The starting design is a helical minibinder of 71 residues, modelled with its second and third helices lying against an anti-sigma factor antagonist from Bacillota.

Target sequence: MSLDIEIKFNEKENTWVISPIGEIDIYTSPKIKEILFESLEEKNSNILIDGEKLDYIDSTGLGVLISILKKVRESENHITIINLKSNIRKLFDITGLDKVFIIEE

Starting binder sequence: GKEPLIAEAKRLIEIYKPSNDADVKEFVAIAQRTLKGVLDSGEPDEDLIIGGLEVILNFLNRAKIEYIKSQ

A model of the two together, with the target as the first chain:
Amino acid sequence: MSLDIEIKFNEKENTWVISPIGEIDIYTSPKIKEILFESLEEKNSNILIDGEKLDYIDSTGLGVLISILKKVRESENHITIINLKSNIRKLFDITGLDKVFIIEE
Amino acid sequence: GKEPLIAEAKRLIEIYKPSNDADVKEFVAIAQRTLKGVLDSGEPDEDLIIGGLEVILNFLNRAKIEYIKSQ
């Protein structure tokens, strides 16, 4: 199990762009949690997650996404998720998370 | 702590393991992998573990309620 994360800040949109590459599970969830929260500490902004190279996410990963969503909502920011693979998009649909995240194709 | 949530996740997973609903079956498989990882990993961040277990509990409890209401 491995996870790399590409990150950049889009100044025009005031948005962190986070691109996970690989799998998010108990072994890699700490890494993405740290990056997401450290990014917000540096710049309090919206977050865009680009799921194009995200191959797998489990319940610990979903839990991390929920915790960072609560954090960004404190500043009236939002999280947008794009390019989810169909099996992962289905996971958001069946858990109801499609109703709290902005999910775009 | 995490121990009561682990016990409840195990209980709910066993209840739903025989389900024929495709969405429930798919989530149970993910929940089983998550629980195995939680038990094996030694991850020190208990809030991360609790968050993952709460996702399992929220889905499986909600599915149970909706199934009963649809009967």

On the binder's second helix, Asp23, Glu26 and Arg33 form salt bridges with the target, while Thr34 hydrogen bonds to the backbone of target Ser59. The third helix presents the hydrophobic Leu48, Val55, Ile56 and Phe59, and Asp45 in the connecting loop pairs with target Lys33. All structures and outcomes here come from computational prediction, with nothing measured in a laboratory. Each mutant is made from the best design so far and compared with it.

The first mutation, F27Y, adds a hydroxyl to a second-helix ring that rests on target Leu91 and Thr95. Predicted affinity falls sharply. The tyrosine lies against target Ile94 instead, and binder Asp23 loses its contact with that residue. In this setting, the hydroxyl may be hard to accommodate without moving the ring.

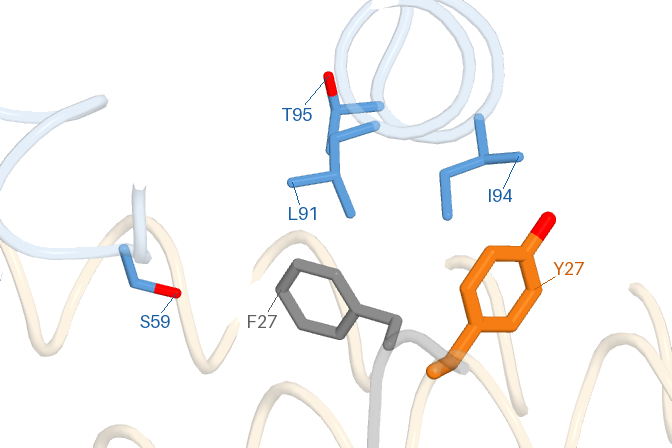
F27Y beside target Leu91, Ile94 and Thr95, with the old side chain in gray, the new one in orange and target residues in blue. Dashes in these pictures mark polar contacts in a single prediction; the text goes by what most predictions agree on, which may be fewer bonds.

V55I lengthens a third-helix side chain that touches target Ser59 and Leu62. The modelled interaction gets much weaker. Isoleucine keeps both contacts and reaches target Ile66, but binder Thr34 loses its hydrogen bond and binder Phe59 leaves target Thr95. The extra bulk seems to disturb this design's neighbouring contacts.

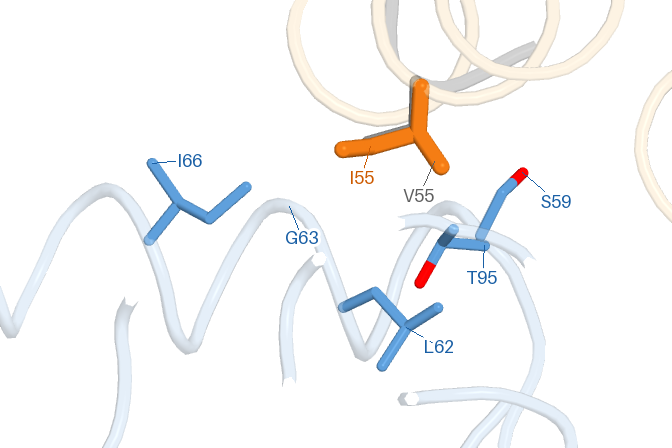
V55I with target Ser59, Leu62 and Ile66.

One turn along, F59V replaces the ring lying on target Ile94 and Thr95 with a small branched side chain. It is predicted to be severely damaging. The binder can no longer be placed reliably on the target, so any explanation is tentative, but valine may be too short to cover this patch.

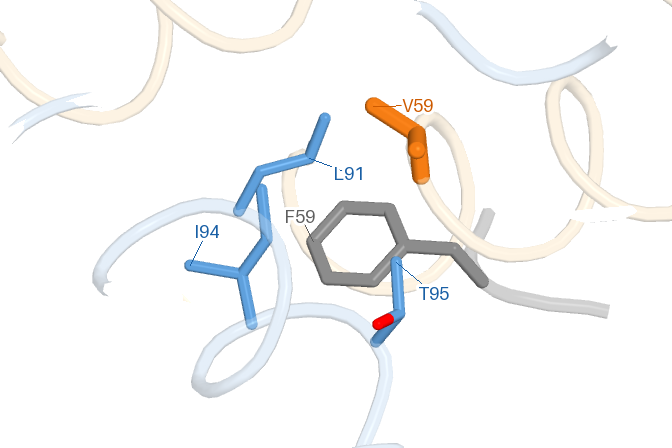
F59V near target Leu91, Ile94 and Thr95.

I56Y puts an aromatic ring where a third-helix isoleucine meets target Ser59. Predicted affinity drops steeply. Tyrosine only grazes the serine, whose hydrogen bond with binder Thr34 gives way to one with the backbone of binder Gly52. Binder Asp23 and Phe27 also lose contacts, suggesting that the ring shifts how the helices sit.

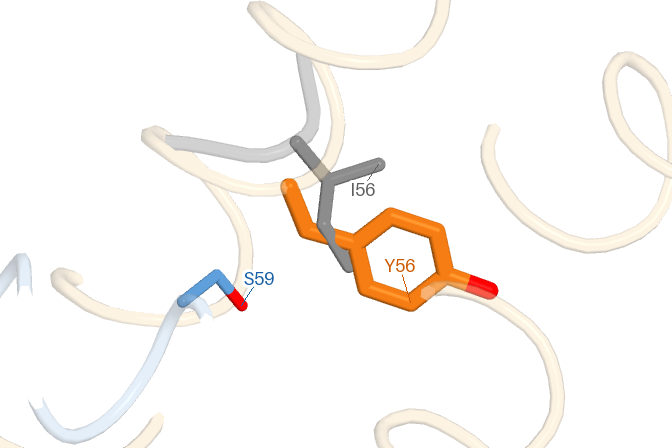
I56Y next to target Ser59.

R33L removes a second-helix arginine that forms salt bridges with target Glu23 and Asp25 and leans on target Tyr56. The modelled interaction becomes far weaker, and no dependable bound arrangement emerges. Leucine probably lacks the reach and polar end that suit this acidic and aromatic patch.

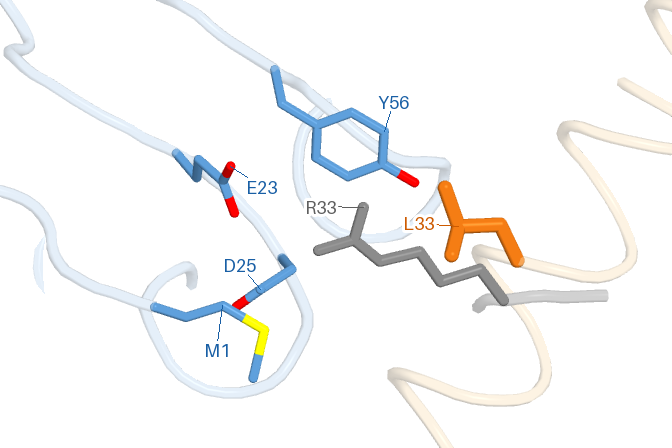
R33L laid onto the earlier design's pose, with target Glu23, Asp25 and Tyr56.

T34Y exchanges the threonine that touches target Ser59 and bonds to its backbone for a much larger residue. The mutation is predicted to be highly damaging. Tyrosine bonds to the backbone of target Ile57 instead and lies on target Asp58 and Ser59. Binder Gly52 and Phe59 gain contacts while Asp23, Phe27 and Ile30 lose them, as though making room for the ring displaces the second helix.

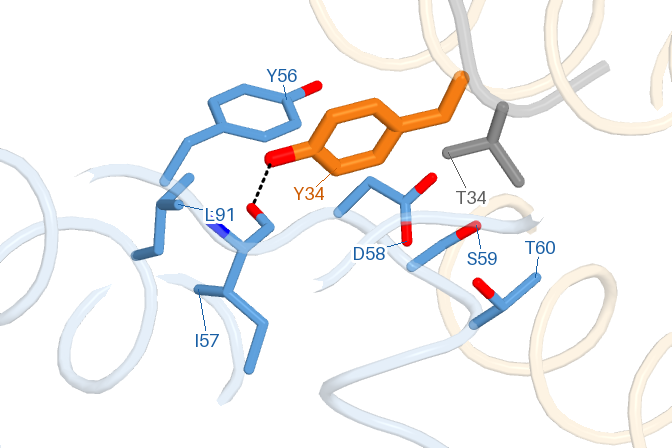
T34Y among target Ile57, Asp58 and Ser59.

D40E extends an acidic side chain near the end of the second helix, where aspartate only brushes target Tyr27. Predicted affinity rises, and D40E is carried forward in the best design so far. Glutamate makes equally marginal contact with the tyrosine, so the contacts do not explain the gain. Its greater preference for helices is one possible contribution.

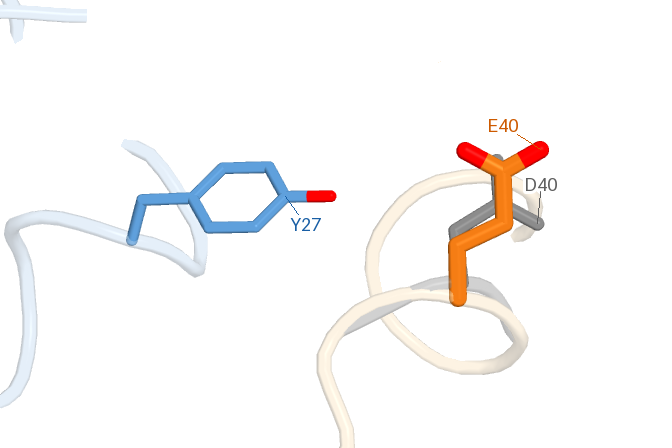
D40E beside target Tyr27.

With Glu40 in place, F27Y again alters the ring that contacts target Leu91 and Thr95. The modelled interaction gets much weaker. Tyrosine once more trades those partners for target Ile94, this time without losses elsewhere, which points to the ring's own packing as the likely cost.

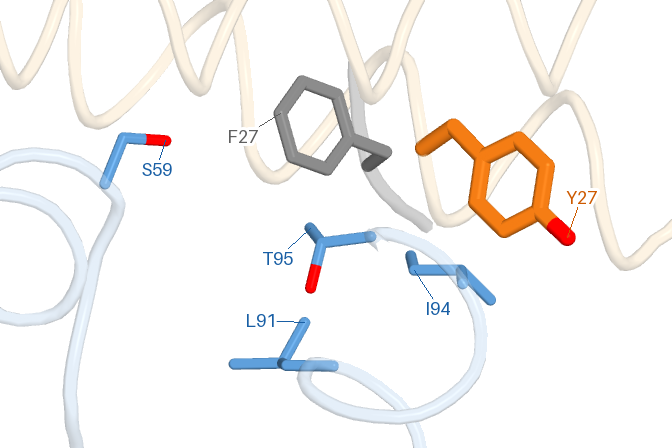
F27Y in the D40E design, with target Leu91, Ile94 and Thr95.

I30V trims a second-helix residue that sits against target Asp58 and Leu91. It is predicted to be tolerated, but brings no clear gain and is not kept. Valine reaches both partners, so the extra carbon of isoleucine appears dispensable.

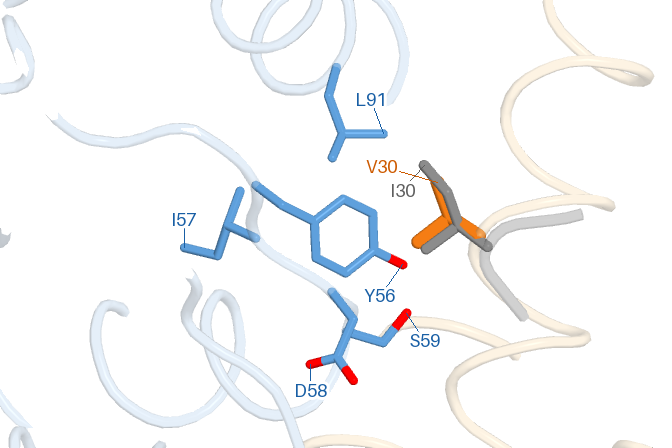
I30V with target Asp58 and Leu91.

T34Y, now in the D40E design, replaces the threonine bonded to the backbone of target Ser59. There is a large fall in predicted affinity. The ring settles on target Thr60, and although binder Phe27 and Gly52 gain contacts, binder Leu48 loses target Val64 and binder Arg62 loses a hydrogen bond to the backbone of target Thr95. The two tyrosine models differ, but both suggest a side chain too large for the site.

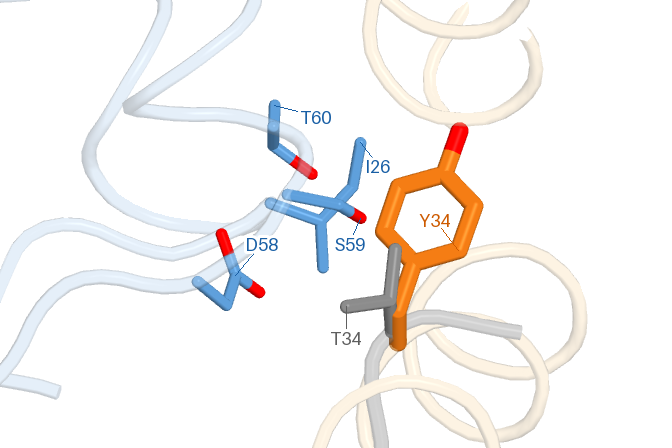
T34Y in the D40E design, with target Asp58, Ser59 and Thr60.

L48H introduces a polar ring early in the third helix, where leucine nestles among target Ser29, Pro30, Thr60 and Val64. The prediction is that this is very damaging, and it yields no trustworthy placement of the binder. Histidine is probably a poor match in shape and polarity for a site that buries leucine.

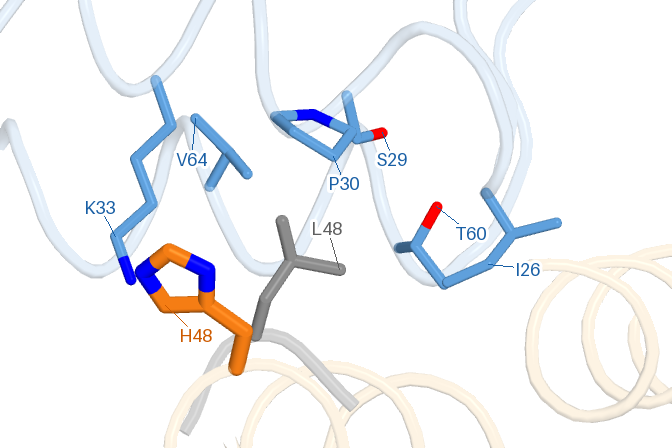
L48H laid onto the earlier design's pose, with target Ser29, Pro30, Thr60 and Val64.

T34D places a short, charged side chain at the threonine's contact with target Ser59 and its backbone. The modelled interaction gets much stronger, making T34D/D40E the best design so far. Aspartate hydrogen bonds to both the backbone and the side chain of Ser59, and packs against it and target Asp58. This double grip plausibly outweighs repulsion from the like charge of Asp58.

The surrounding contacts also change. Binder Arg33 gains a hydrogen bond to target Tyr56, binder Asn58 gains one to the backbone of target Thr95, and binder Phe27 meets target Ile94. Meanwhile, binder Asp23 gives up target Lys90 and Ile94, and binder Glu26 loses its packing against that lysine while keeping the salt bridge. Some of the benefit may come from this wider adjustment.

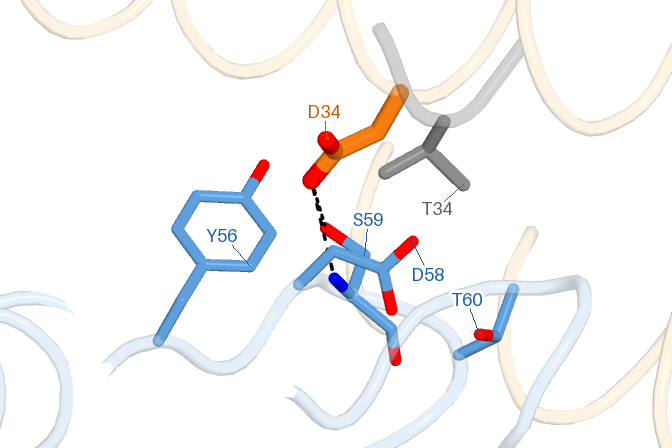
T34D with target Tyr56, Asp58, Ser59 and Thr60.

In T34D/D40E, binder Phe59 spans target Leu62, Leu91, Ile94 and Thr95, and F59I removes its ring. Predicted affinity holds roughly steady, and phenylalanine is retained. Isoleucine touches only Thr95, while binder Ile30 picks up target Leu91. The contrast with F59V could reflect isoleucine's greater size or firmer anchoring elsewhere, since both the residue and the background differ.

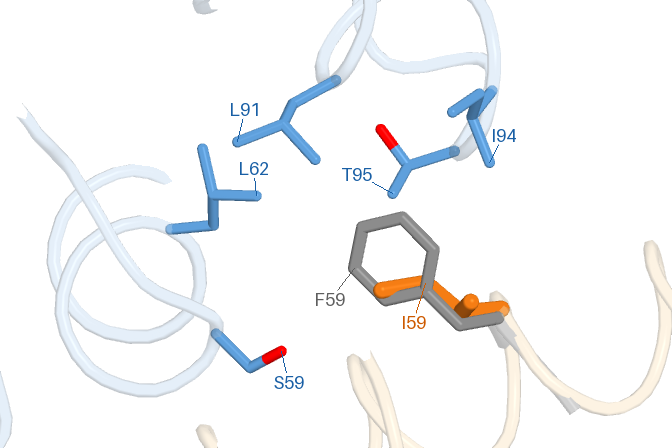
F59I facing target Leu62, Leu91, Ile94 and Thr95.

I30V is repeated in this design, where the isoleucine lies at the edge of contact with target Leu91. The modelled interaction is essentially unchanged, and the mutation is not adopted. Valine has no persistent target partner, consistent with a minor role for this position here.

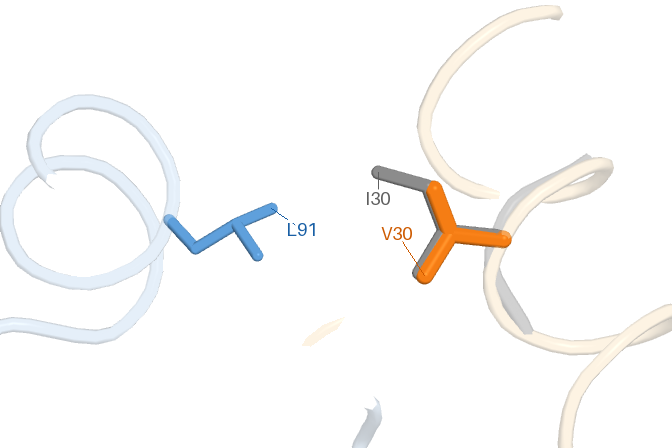
I30V in the T34D/D40E design, near target Leu91.

F27Y now acts on a phenylalanine that rests against target Ile94. It is predicted to be tolerated, without displacing the best design so far. Tyrosine keeps that contact, and binder Arg62 gains a hydrogen bond to the backbone of target Thr95. The ring already has the partner that tyrosine took in the earlier mutants, which may explain why the hydroxyl no longer carries a penalty.

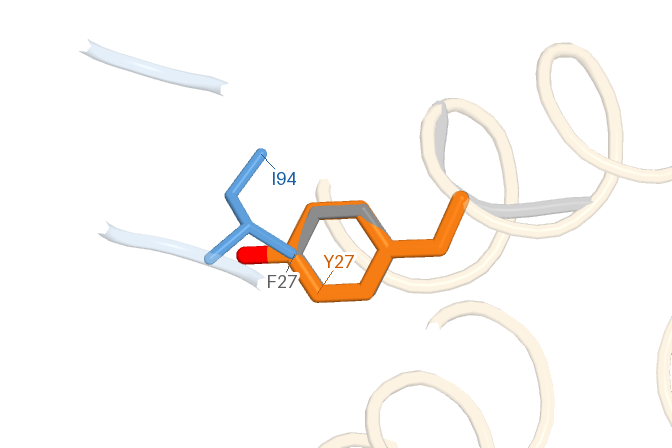
F27Y in the T34D/D40E design, beside target Ile94.

N58E puts an acid in place of the third-helix asparagine that touches target Thr95 and bonds to its backbone. Little happens to predicted affinity, and asparagine stays. Glutamate preserves the packing but not the hydrogen bond, suggesting that this bond contributes little by itself.

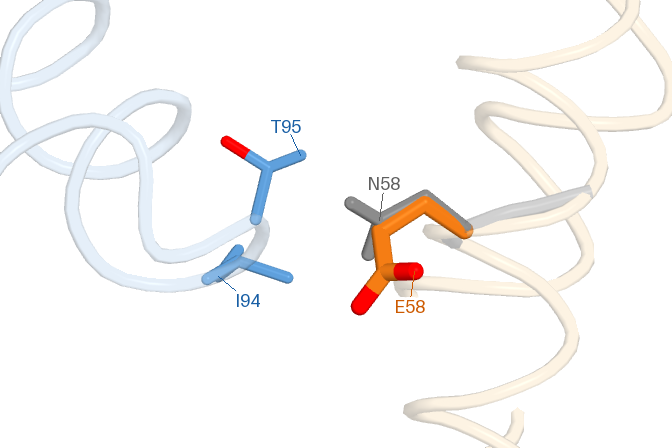
N58E with target Ile94 and Thr95.

V55I, made in T34D/D40E, enlarges the valine lying against target Ser59 and Leu62. The modelled interaction is about as strong as before, so valine remains. Isoleucine has the same partners, and no contacts are lost elsewhere. Binder Asp34 may hold the serine more securely than threonine did when this mutation was first made.

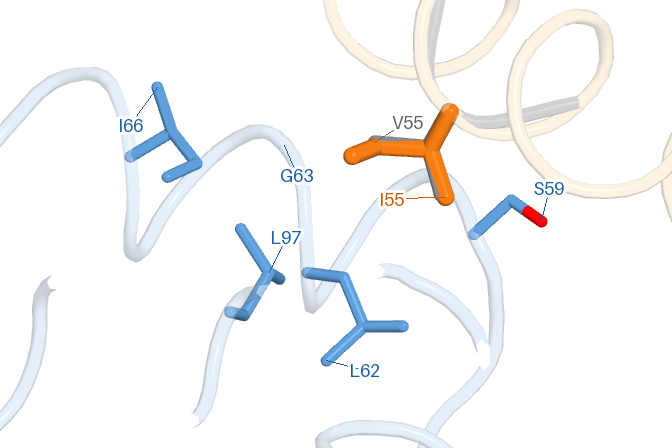
V55I in the T34D/D40E design, with target Ser59, Leu62 and Ile66.

F59W sets a larger ring on the patch formed by target Leu62, Leu91, Ile94 and Thr95. The mutation is predicted to be tolerated and is not carried forward. Tryptophan keeps all of these partners except Leu62, while binder Arg62 loses its contact with target Ile94. The patch appears to accept extra bulk without rewarding it.

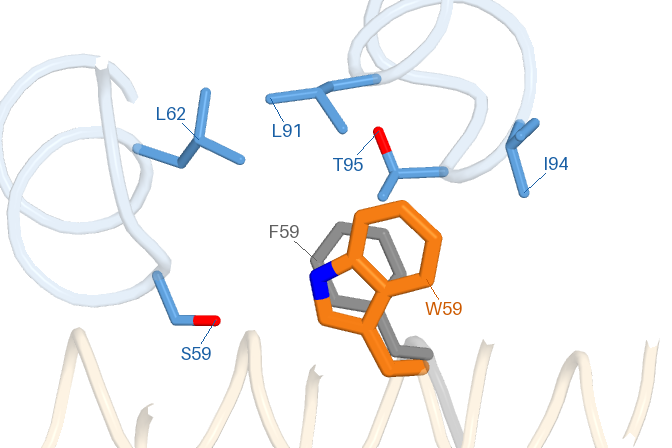
F59W against target Leu62, Leu91, Ile94 and Thr95.

The best design overall is T34D/D40E, which has a confidently modelled interface and a predicted affinity far above that of the start.

Final binder sequence: GKEPLIAEAKRLIEIYKPSNDADVKEFVAIAQRDLKGVLESGEPDEDLIIGGLEVILNFLNRAKIEYIKSQ

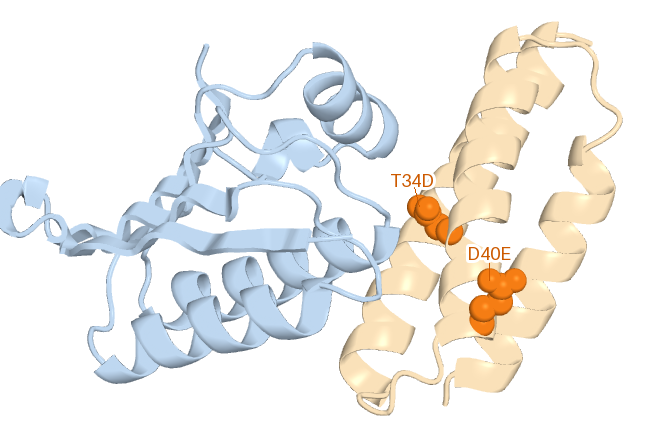
The whole final complex, with the target in pale blue, the binder in pale orange and the side chains changed by T34D/D40E as orange spheres.

Against this target, the predictions favor a short hydrogen-bond acceptor at binder position 34, with aspartate engaging both the backbone and the side chain of target Ser59. Around it, they favor leucine at binder position 48 against target Pro30 and Val64, arginine at 33 beside target Tyr56, and the aliphatic Val55 and Ile56 next to the serine. Binder position 59 suits a sizeable hydrophobic residue facing target Thr95, with phenylalanine, isoleucine and tryptophan comparable in the best design. Glutamate is preferred to aspartate at 40 for reasons the contacts leave open, while positions 30 and 58 accept the replacements tried.

The predictions disfavor tyrosine at binder positions 34 and 56, histidine at 48, leucine at 33 and, at least in the starting design, valine at 59. Tyr27 and Ile55 are tolerated only in the design carrying Asp34 and offer no predicted gain there, so phenylalanine and valine remain the safer choices at those binder positions.